Client: The target is a bacterial DUF86 domain-containing protein, with this sequence: MNKNILLYLNDILESIALVEQYVSGVKEEDFSRDKEKQDSVIRRLMIIGEAATRVPKEIRALSPDTQWRAIIGFRNVVIHEYAGVSMGRVWEIVEQELPPLKSQLTTLLSAVSSMAEGKGKSASGT
The starting minibinder is: QKKLSAQQKAAAMLIAALNVSGSSDADEVIKAARKLYKKHKDKISEKQFKTVLKIAKKLVKENQQ

Modelled complex:
């Protein structure tokens, strides 16, 4: 049922916020030595990637500024070849891919809300 | 001060239209999309609106499977 698209988008935003919390004040060199943070971030990126796969690909294609392919592709690597997961790639996703995704989804959800509210209840204007 | 791209507006229109009736009635989804297009046609092209309609119809049919 596609009425859950907004729930999936919100789940992505919530998980991005958790990643931001986990790495707040953390440098890449510290992250590369901290297996507990690495595992926590990877788990959140997996959740983000799974929620992204639940957004219909036709909708994902309409947002070309979105980093959908990078995040879904990362999830696919983890599922099939966990030993192939690079901590440099994990950090790159956190630093380079998540911020533009967060911005685009925040803007998209605002636009959906504005369109729904713009339908206004003007039935009583006789 | 956020500017929406035409593609972002099309995606938002599609999502808003699909949330009507829970994506179960193609006629209701199409009516919602047309209404939203009339309100926002200076922000998305007619070509993009036709794409929104095609995708909406496809997703409603797949949801009924």
């Amino acid at each position: 049922m596609n009425k859950n698209i907004l729930l999936y988008l919100n789940d992505i935003l919530e998980s991005i916020a958790l990643v931001e919390q986990y790495v707040s004040g953390v440098k890449e060199e510290d992250f590369s030595r901290d297996k507990e943070k690495q595992d926590s971030v990877i788990r959140r990126l997996m959740i983000i990637g799974e929620a992204a796969t639940r957004v219909p690909k036709e909708i994902r294609a309409l947002s070309p500024d979105t980093q959908w392919r990078a995040i879904i592709g990362f999830r696919n690597v983890v599922i099939h070849e966990y030993a192939g997961v690079s901590m440099g790639r994990v950090w790159e996703i956190v630093e380079q891919e998540l911020p533009p995704l967060k911005s685009q989804l925040t803007t998209l959800l605002s636009a959906v809300s504005s369109m729904a509210e713009g339908k206004g209840k003007s039935a009583s204007g006789t | 001060q956020k500017k929406l791209s035409a593609q972002q507006k099309a995606a938002a229109m599609l999502i808003a239209a699909l949330n009507v009736s829970g994506s179960s009635d193609a006629d209701e989804v199409i009516k919602a999309a047309r209404k939203l297009y009339k309100k926002h046609k200076d922000k998305i092209s007619e070509k993009q609106f036709k794409t929104v309609l095609k995708i909406a119809k496809k997703l409603v049919k797949e949801n009924q499977q």

Consultant: However plausible they seem, all the structures and binding effects here are computed, not measured.

Client: What happens when the binder takes p.Val20Ala in helix 1, p.Lys39Tyr in helix 2 and p.Leu59Arg in helix 3?

Consultant: Predicted binding is greatly reduced, and the variant has no reliable placement. In the parent, Val20 has no lasting contact, Lys39 grazes target Gly118, and Leu59 rests on target Pro56. Putting a charge on that nonpolar contact may be costly, though the mutations cannot be separated.

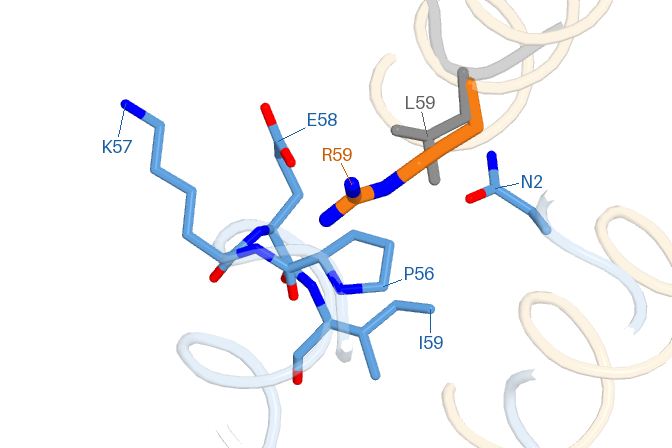
The p.Leu59Arg mutation, overlaid on the parent's pose near target Pro56 and Glu58, with the old side chain gray, the new one orange and target residues blue. Only one of the repeated predictions is pictured each time, with dashes for its possible hydrogen bonds; the text counts only contacts that most of the models share.

Client: What about p.Ala10Asn and p.Ala11Ser in helix 1, with p.Leu36Val in helix 2?

Consultant: This is expected to be a much weaker binder, with no dependable pose. The parent's Ala11 sits against target Leu62, where a hydroxyl may be less welcome than a plain methyl. Binder Ala10 has no regular partner, and Leu36 only skims target Met115.

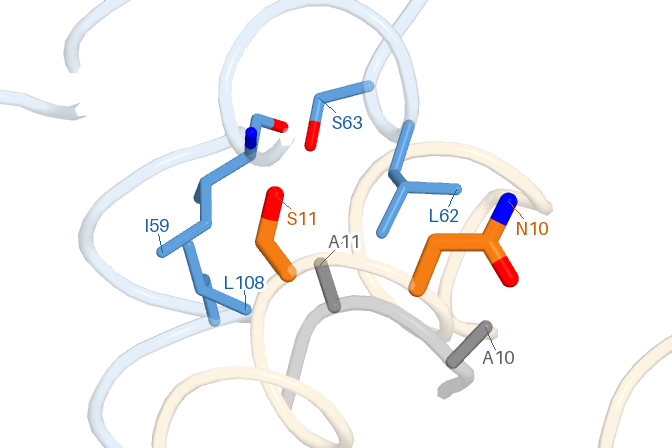
The p.Ala11Ser and p.Ala10Asn mutations, overlaid on the parent's pose near target Ile59 and Leu62.

Client: And p.Gln7Thr in helix 1, with p.Thr51Ala and p.Leu59Ala in helix 3?

Consultant: Predicted affinity decreases sharply, leaving the pose uncertain. The parent's Gln7 meets target Leu62, while Thr51 has no consistent contact. Alanine at binder position 59 is probably too short to cover target Pro56 as leucine does.

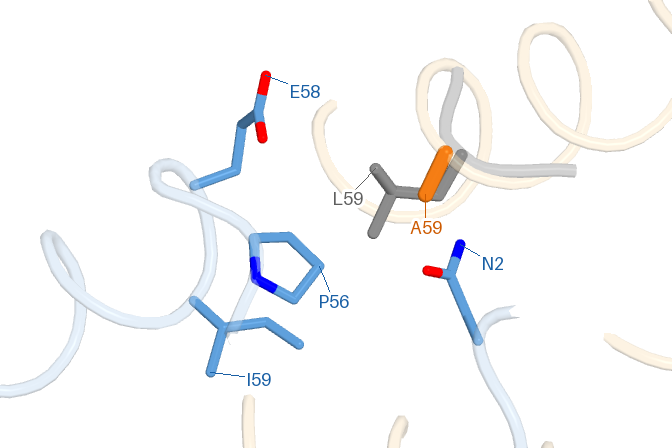
The p.Leu59Ala mutation, overlaid on the parent's pose near target Pro56 and Ile59.

Client: How do p.Met13Ile in helix 1, p.Lys39Met and p.Thr51Ser fare?

Consultant: They are computed to be unfavorable. Binder Ile13 keeps methionine's contact with target Met115, Met39 lies more fully against target Gly118 than lysine does, and position 51 still has no stable partner. These contacts do not explain the decline, so the starting design remains the parent.

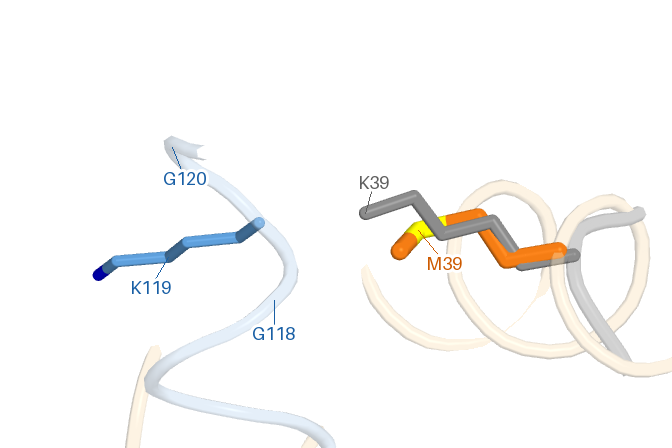
The p.Lys39Met mutation beside target Gly118, Lys119 and Gly120.

Client: What of p.Ile15Ser in helix 1, with p.Lys39Leu and p.His40Phe in helix 2?

Consultant: The set is predicted to diminish binding severely, and no convincing complex emerges. The parent's Ile15 nestles among target Ile5, Leu6, Ile59, Leu108 and Val112. A small, polar serine would leave that hydrophobic patch poorly filled, making it the leading suspect. The other mutations alter the binder's approach to target Gly118 and Met115.

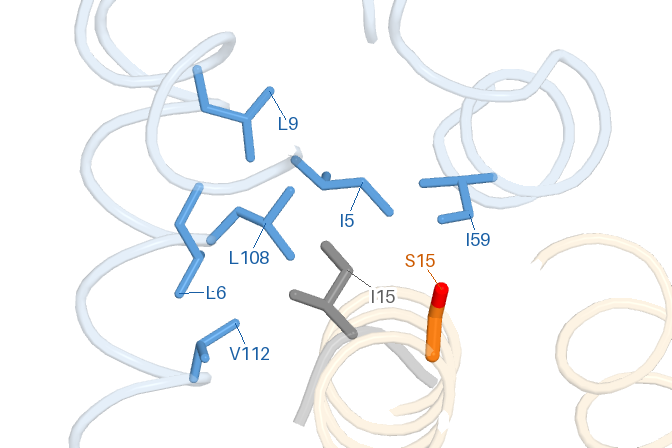
The p.Ile15Ser mutation, overlaid on the parent's pose among target Ile5, Leu6, Ile59, Leu108 and Val112.

Client: What comes of p.Asn19Asp in helix 1 and p.Ser23Trp in the following loop?

Consultant: Predicted binding is improved, and this variant becomes the parent. Where binder Ser23 only brushes target Asn2, tryptophan spreads across target Asn2, Lys3 and Ile5. Binder Asp19 retains asparagine's contact with target Leu6. Elsewhere, binder Ala16 and Val20 gain target Ala116, and binder Leu59 gains target Ile59. The broad indole ring plausibly helps by covering more surface, although its effect is not isolated.

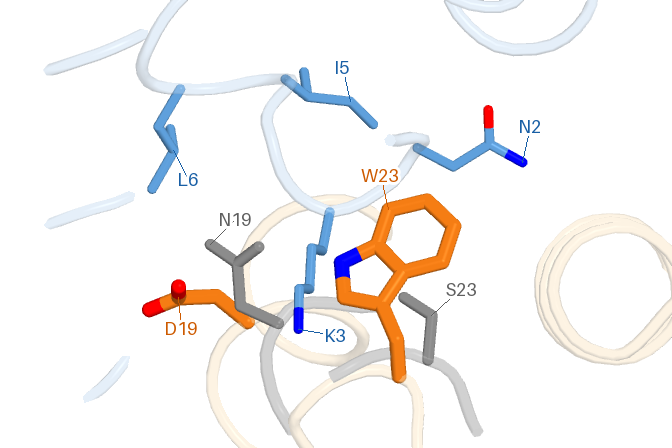
The p.Ser23Trp and p.Asn19Asp mutations with target Asn2, Lys3, Ile5 and Leu6.

Client: On that parent, what do p.Leu14Lys in helix 1 and p.Leu36Val do?

Consultant: Predicted affinity decreases steeply, with no trustworthy pose. Binder Leu14 normally leans on target Ile59, a poor neighbor for a charged amine. Valine at binder position 36 also shortens a side chain that only just reaches target Met115, and is less suited to a helix. Either could matter.

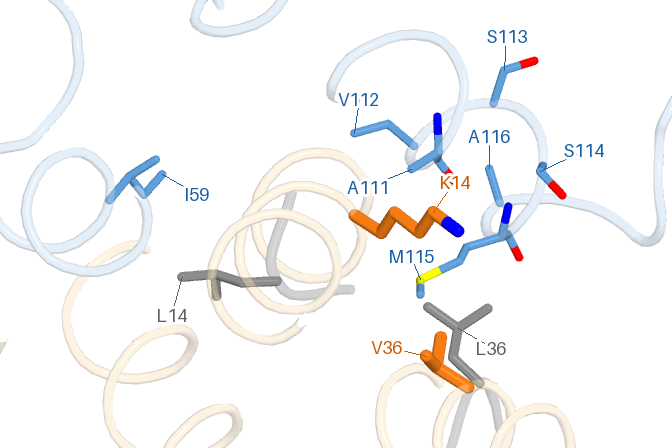
The p.Leu14Lys and p.Leu36Val mutations, overlaid on the parent's pose near target Ile59 and Met115.

Client: How about p.Trp23Gln with p.Leu36Phe?

Consultant: The pair is computed to be highly unfavorable, and its placement is unresolved. Glutamine lacks the flat ring that binder Trp23 lays over target Asn2, Lys3 and Ile5. However, the starting design has a pose with only serine there, so the bulkier binder Phe36, near target Met115, may share responsibility.

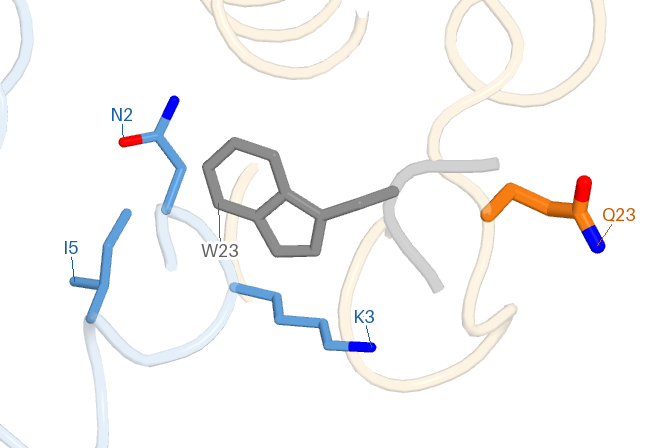
The p.Trp23Gln mutation, overlaid on the parent's pose near target Asn2, Lys3 and Ile5.

Client: And p.Gln8His and p.Ala11Leu in helix 1, with p.Lys58Ser in helix 3?

Consultant: Predicted binding is substantially reduced, despite some new contacts. Binder His8 replaces glutamine's glancing contacts with a hydrogen bond to target Ser63, Leu11 extends beyond target Leu62 to Ile59 and Leu108, and Trp23 hydrogen-bonds to the backbone of target Lys3.

Against that, binder Ser58 gives up lysine's salt bridge to target Glu58. Binder Ala12, Ile15 and Ala16 also lose target Met115, Ile59 and Ala116, respectively. The larger leucine may be wedging helix 1 out of position.

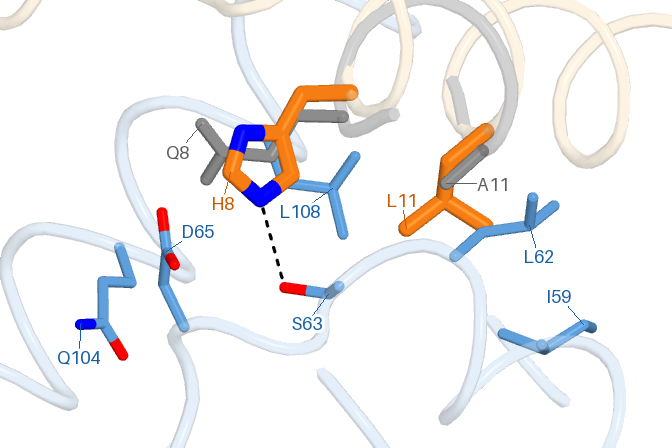
The p.Ala11Leu and p.Gln8His mutations near target Ile59, Leu62, Ser63 and Leu108.

Client: What follows from p.Gln7Phe and p.Ala12Ile in helix 1, with p.Lys58His?

Consultant: A far weaker binder is expected, with no settled pose. The parent's Ala12 fits against target Ala111, Val112 and Met115, where branched isoleucine may lack room. Phenylalanine adds bulk where Gln7 meets target Leu62 and Pro64, and mostly neutral histidine is a poor substitute in the salt bridge to target Glu58.

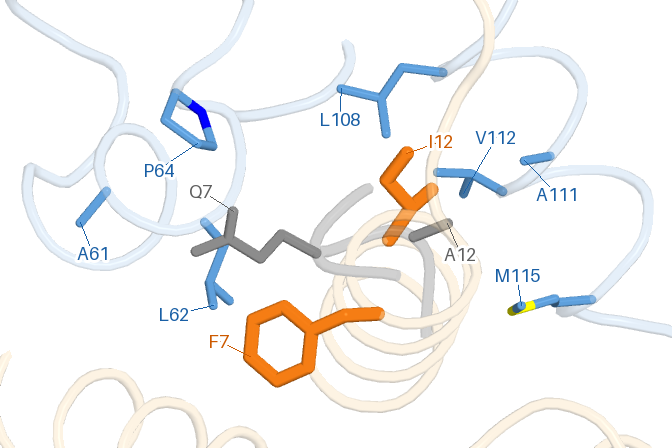
The p.Ala12Ile and p.Gln7Phe mutations, overlaid on the parent's pose near target Leu62, Pro64, Ala111 and Met115.

Client: What about p.Ala16Thr in helix 1 with p.His40Tyr?

Consultant: Together they are predicted to diminish binding greatly. In the parent, Ala16 contacts target Ala116 and His40 contacts target Met115. Both side chains grow beside the same stretch of target, but without a credible pose the cause is unclear, and neither mutation can be judged alone.

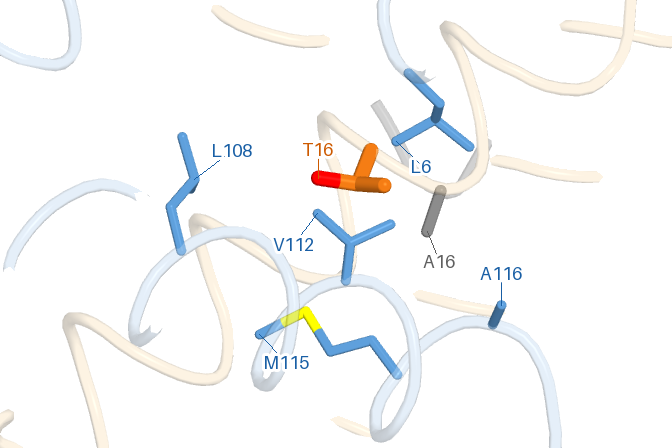
The p.Ala16Thr mutation, overlaid on the parent's pose near target Val112, Met115 and Ala116.

Client: And p.Ala16Glu and p.Leu18Tyr in helix 1, with p.Lys58Ser?

Consultant: Predicted affinity decreases markedly, and the binder cannot be placed with confidence. Glutamate brings a charge toward nonpolar target Ala116, tyrosine enlarges a residue that grazes target Ile5 and Ile59, and serine removes the charge paired with target Glu58. Any of these might contribute.

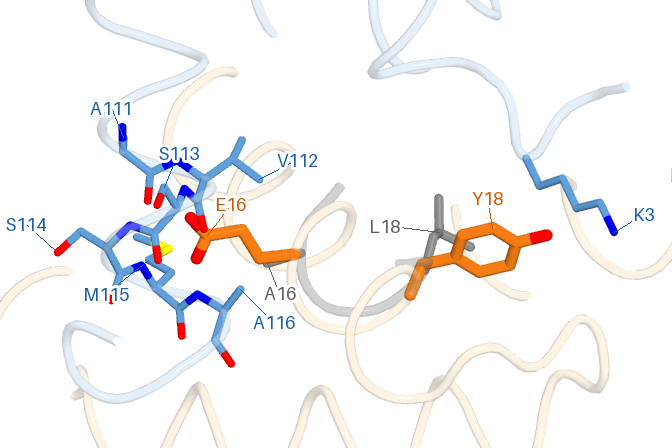
The p.Ala16Glu and p.Leu18Tyr mutations, overlaid on the parent's pose near target Lys3, Val112 and Ala116.

Client: How does p.Leu14Trp with p.Lys39Asn turn out?

Consultant: It is computed to be strongly unfavorable, without a reliable pose. Tryptophan is hydrophobic but may be too large for binder Leu14's place against target Ile59. Asparagine may also fall short of target Gly118, which this parent's Lys39 reaches.

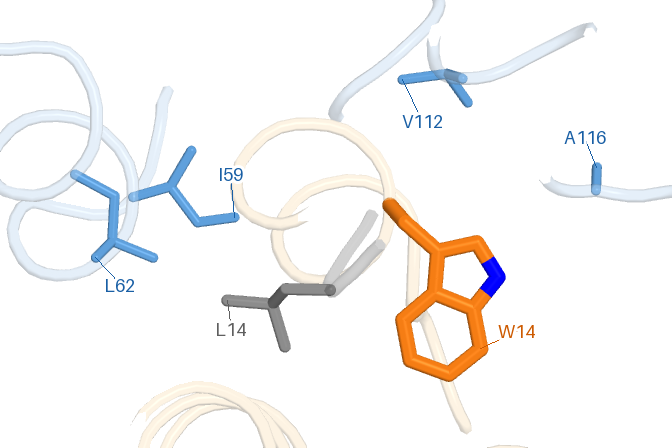
The p.Leu14Trp mutation, overlaid on the parent's pose near target Ile59 and Leu62.

Client: What is the effect of p.Gln7Gly and p.Lys9Met in helix 1, with p.His40Tyr?

Consultant: This is expected to be a stronger binder, and all three mutations enter the parent. Binder Met9 settles against target Met115, which lysine only skims. Binder Tyr40 keeps histidine's contact with that methionine and adds target Lys121, while binder Leu36 now engages target Met115 too. Fuller nonpolar coverage of it may explain the gain. Binder Gly7 gives up glutamine's packing and merely brushes target Leu62 and Ser63, so that side chain appears dispensable here.

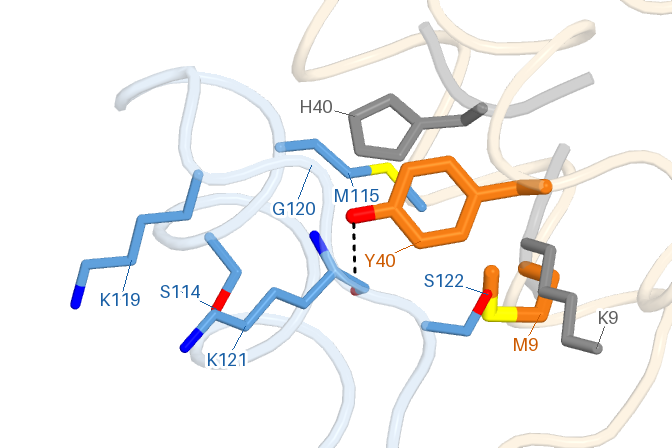
The p.His40Tyr and p.Lys9Met mutations near target Met115 and Lys121.

Client: What about p.Val20Ala with p.Lys43Arg, in the loop after helix 2?

Consultant: Predicted binding is essentially unchanged, so the parent stays. Binder position 20 loses target Ala116, binder Asn63 picks up target Met1, and neither lysine nor arginine at 43 has a lasting contact. Val20 seems to contribute little, which suggests looking to the other mutations to explain the first variant.

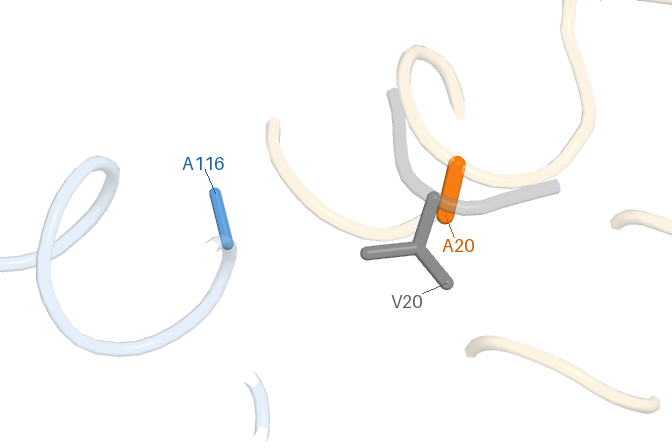
The p.Val20Ala mutation beside target Ala116.

Client: And p.Gln8Ala, p.Ala10Asp and p.Val20Leu, all in helix 1?

Consultant: Predicted binding is heavily reduced, with the pose in doubt. The parent's Gln8 lightly touches target Ser63, Gln104 and Leu108, and alanine removes its polar group. Aspartate puts a charge near target Leu62, which Ala10 grazes, and leucine adds bulk at Val20's contact with target Ala116. No single cause stands out.

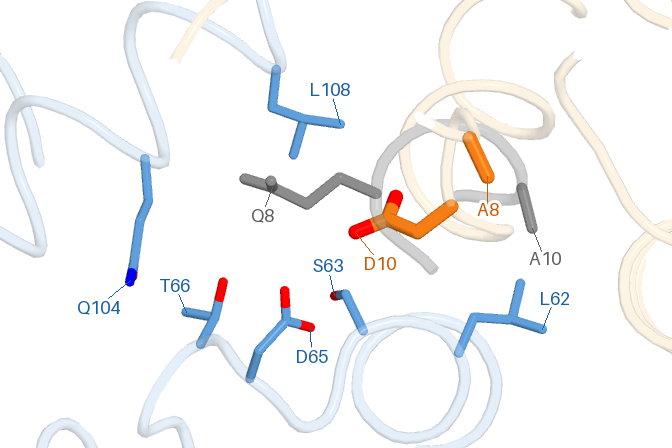
The p.Gln8Ala and p.Ala10Asp mutations, overlaid on the parent's pose near target Leu62, Ser63 and Gln104.

Client: What happens with p.Ala16Thr, plus p.Gln48Asp and p.Asn63Tyr in helix 3?

Consultant: The combination is predicted to boost binding and becomes the parent. Binder Tyr63 lies against target Met1 and Lys3, which asparagine scarcely reaches, and its ring plausibly suits their long side chains. Binder Thr16 keeps alanine's contacts with target Met115 and Ala116, position 48 has no regular partner before or after, and Val20 loses target Ala116.

This parent carries both Thr16 and Tyr40, the pair computed to be so unfavorable earlier. Their effect evidently depends on the surrounding sequence.

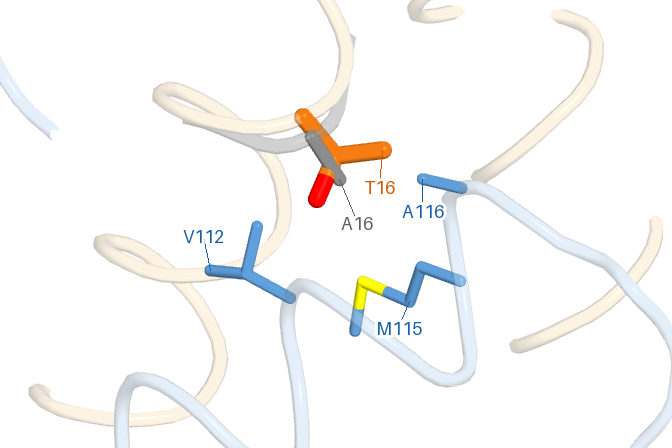
The p.Ala16Thr mutation beside target Val112, Met115 and Ala116.

Client: How about p.Ala12Ile and p.Thr16Ile, with p.Glu62Thr in helix 3?

Consultant: Predicted affinity decreases drastically, and no pose is convincing. Binder Ala12 faces target Ala111 and Met115, and Thr16 faces target Met115 and Ala116, so two isoleucines may overcrowd this surface. Replacing binder Glu62 removes a like charge near target Glu58, but any benefit is hidden.

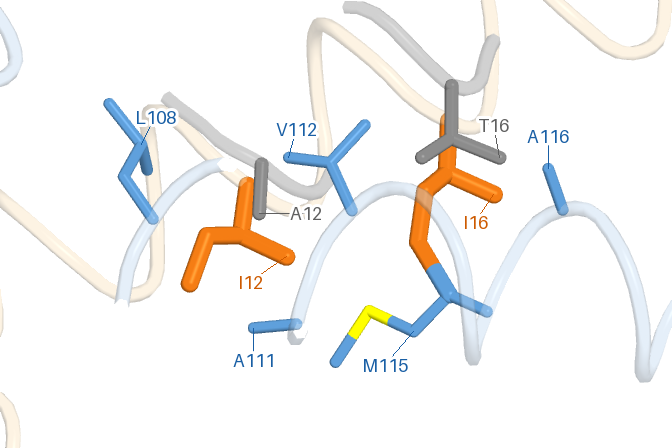
The p.Ala12Ile and p.Thr16Ile mutations near target Ala111, Val112, Met115 and Ala116.

Client: And p.Leu4His in the N-terminal loop, with p.Tyr40Leu?

Consultant: The result is expected to be a much weaker binder, with uncertain placement. Histidine is more polar than the parent's Leu4, which covers target Thr107 and Ala111, while leucine at 40 removes the ring against target Met115. Either loss could be responsible.

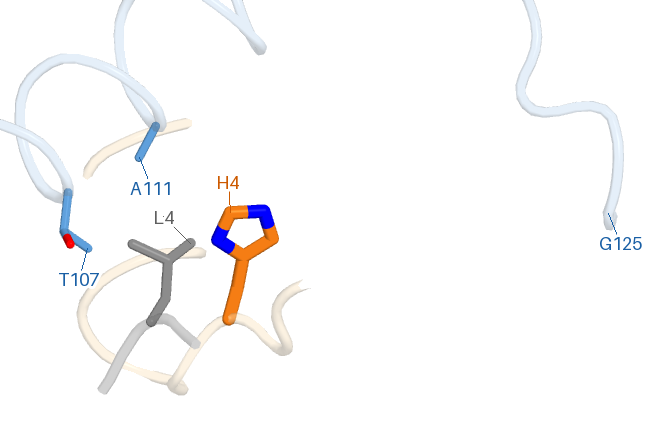
The p.Leu4His mutation near target Thr107 and Ala111.

Client: Which design comes out best overall?

Consultant: It is the one carrying p.Gln7Gly, p.Lys9Met, p.Ala16Thr, p.Asn19Asp, p.Ser23Trp, p.His40Tyr, p.Gln48Asp and p.Asn63Tyr. Its interface is confidently modelled, and its predicted binding is greatly improved over the start. Its sequence is: QKKLSAGQMAAAMLITALDVSGWSDADEVIKAARKLYKKYKDKISEKDFKTVLKIAKKLVKEYQQ

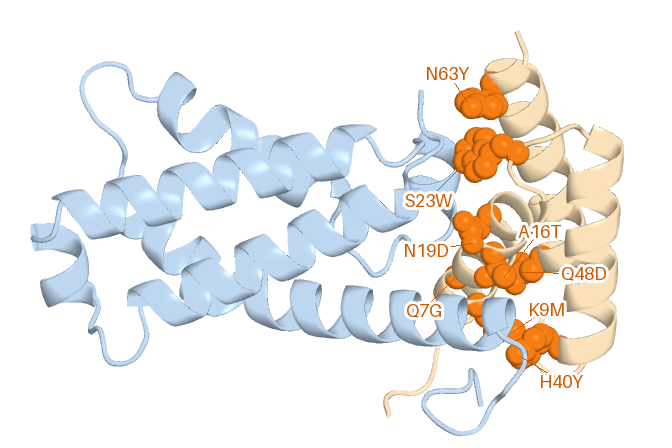
The whole final complex, with the target pale blue, the binder pale orange and side chains that differ from the start as orange spheres.

Client: What does this target want from a binder?

Consultant: The predictions favor a closely fitted, mostly nonpolar helix 1, though every variant combines mutations, so individual preferences are inferences. Binder Ile15 fills the patch around target Ile5, Leu6, Ile59 and Val112, with Leu14 on target Ile59 and Leu4 on target Thr107 and Ala111. Small residues suit binder positions 10, 11, 12 and 16.

Target Met115 is best surrounded by nonpolar and aromatic side chains, here binder Met9, Met13, Leu36 and Tyr40. Aromatic rings at binder positions 23 and 63 cover the target's N-terminus, and binder Leu59 meets target Pro56 and Ile59. The favored polar contacts are binder Lys58's salt bridge to target Glu58, and hydrogen bonds from binder Gln8 and Lys39 to the backbones of target Gln104 and Gly118.

The predictions argue against bulk at binder positions 11 and 12, charged or small polar residues in place of Leu14, Ile15 or Leu59, and loss of the salt bridge. They favor extending coverage at the edges while preserving the close fit at the center.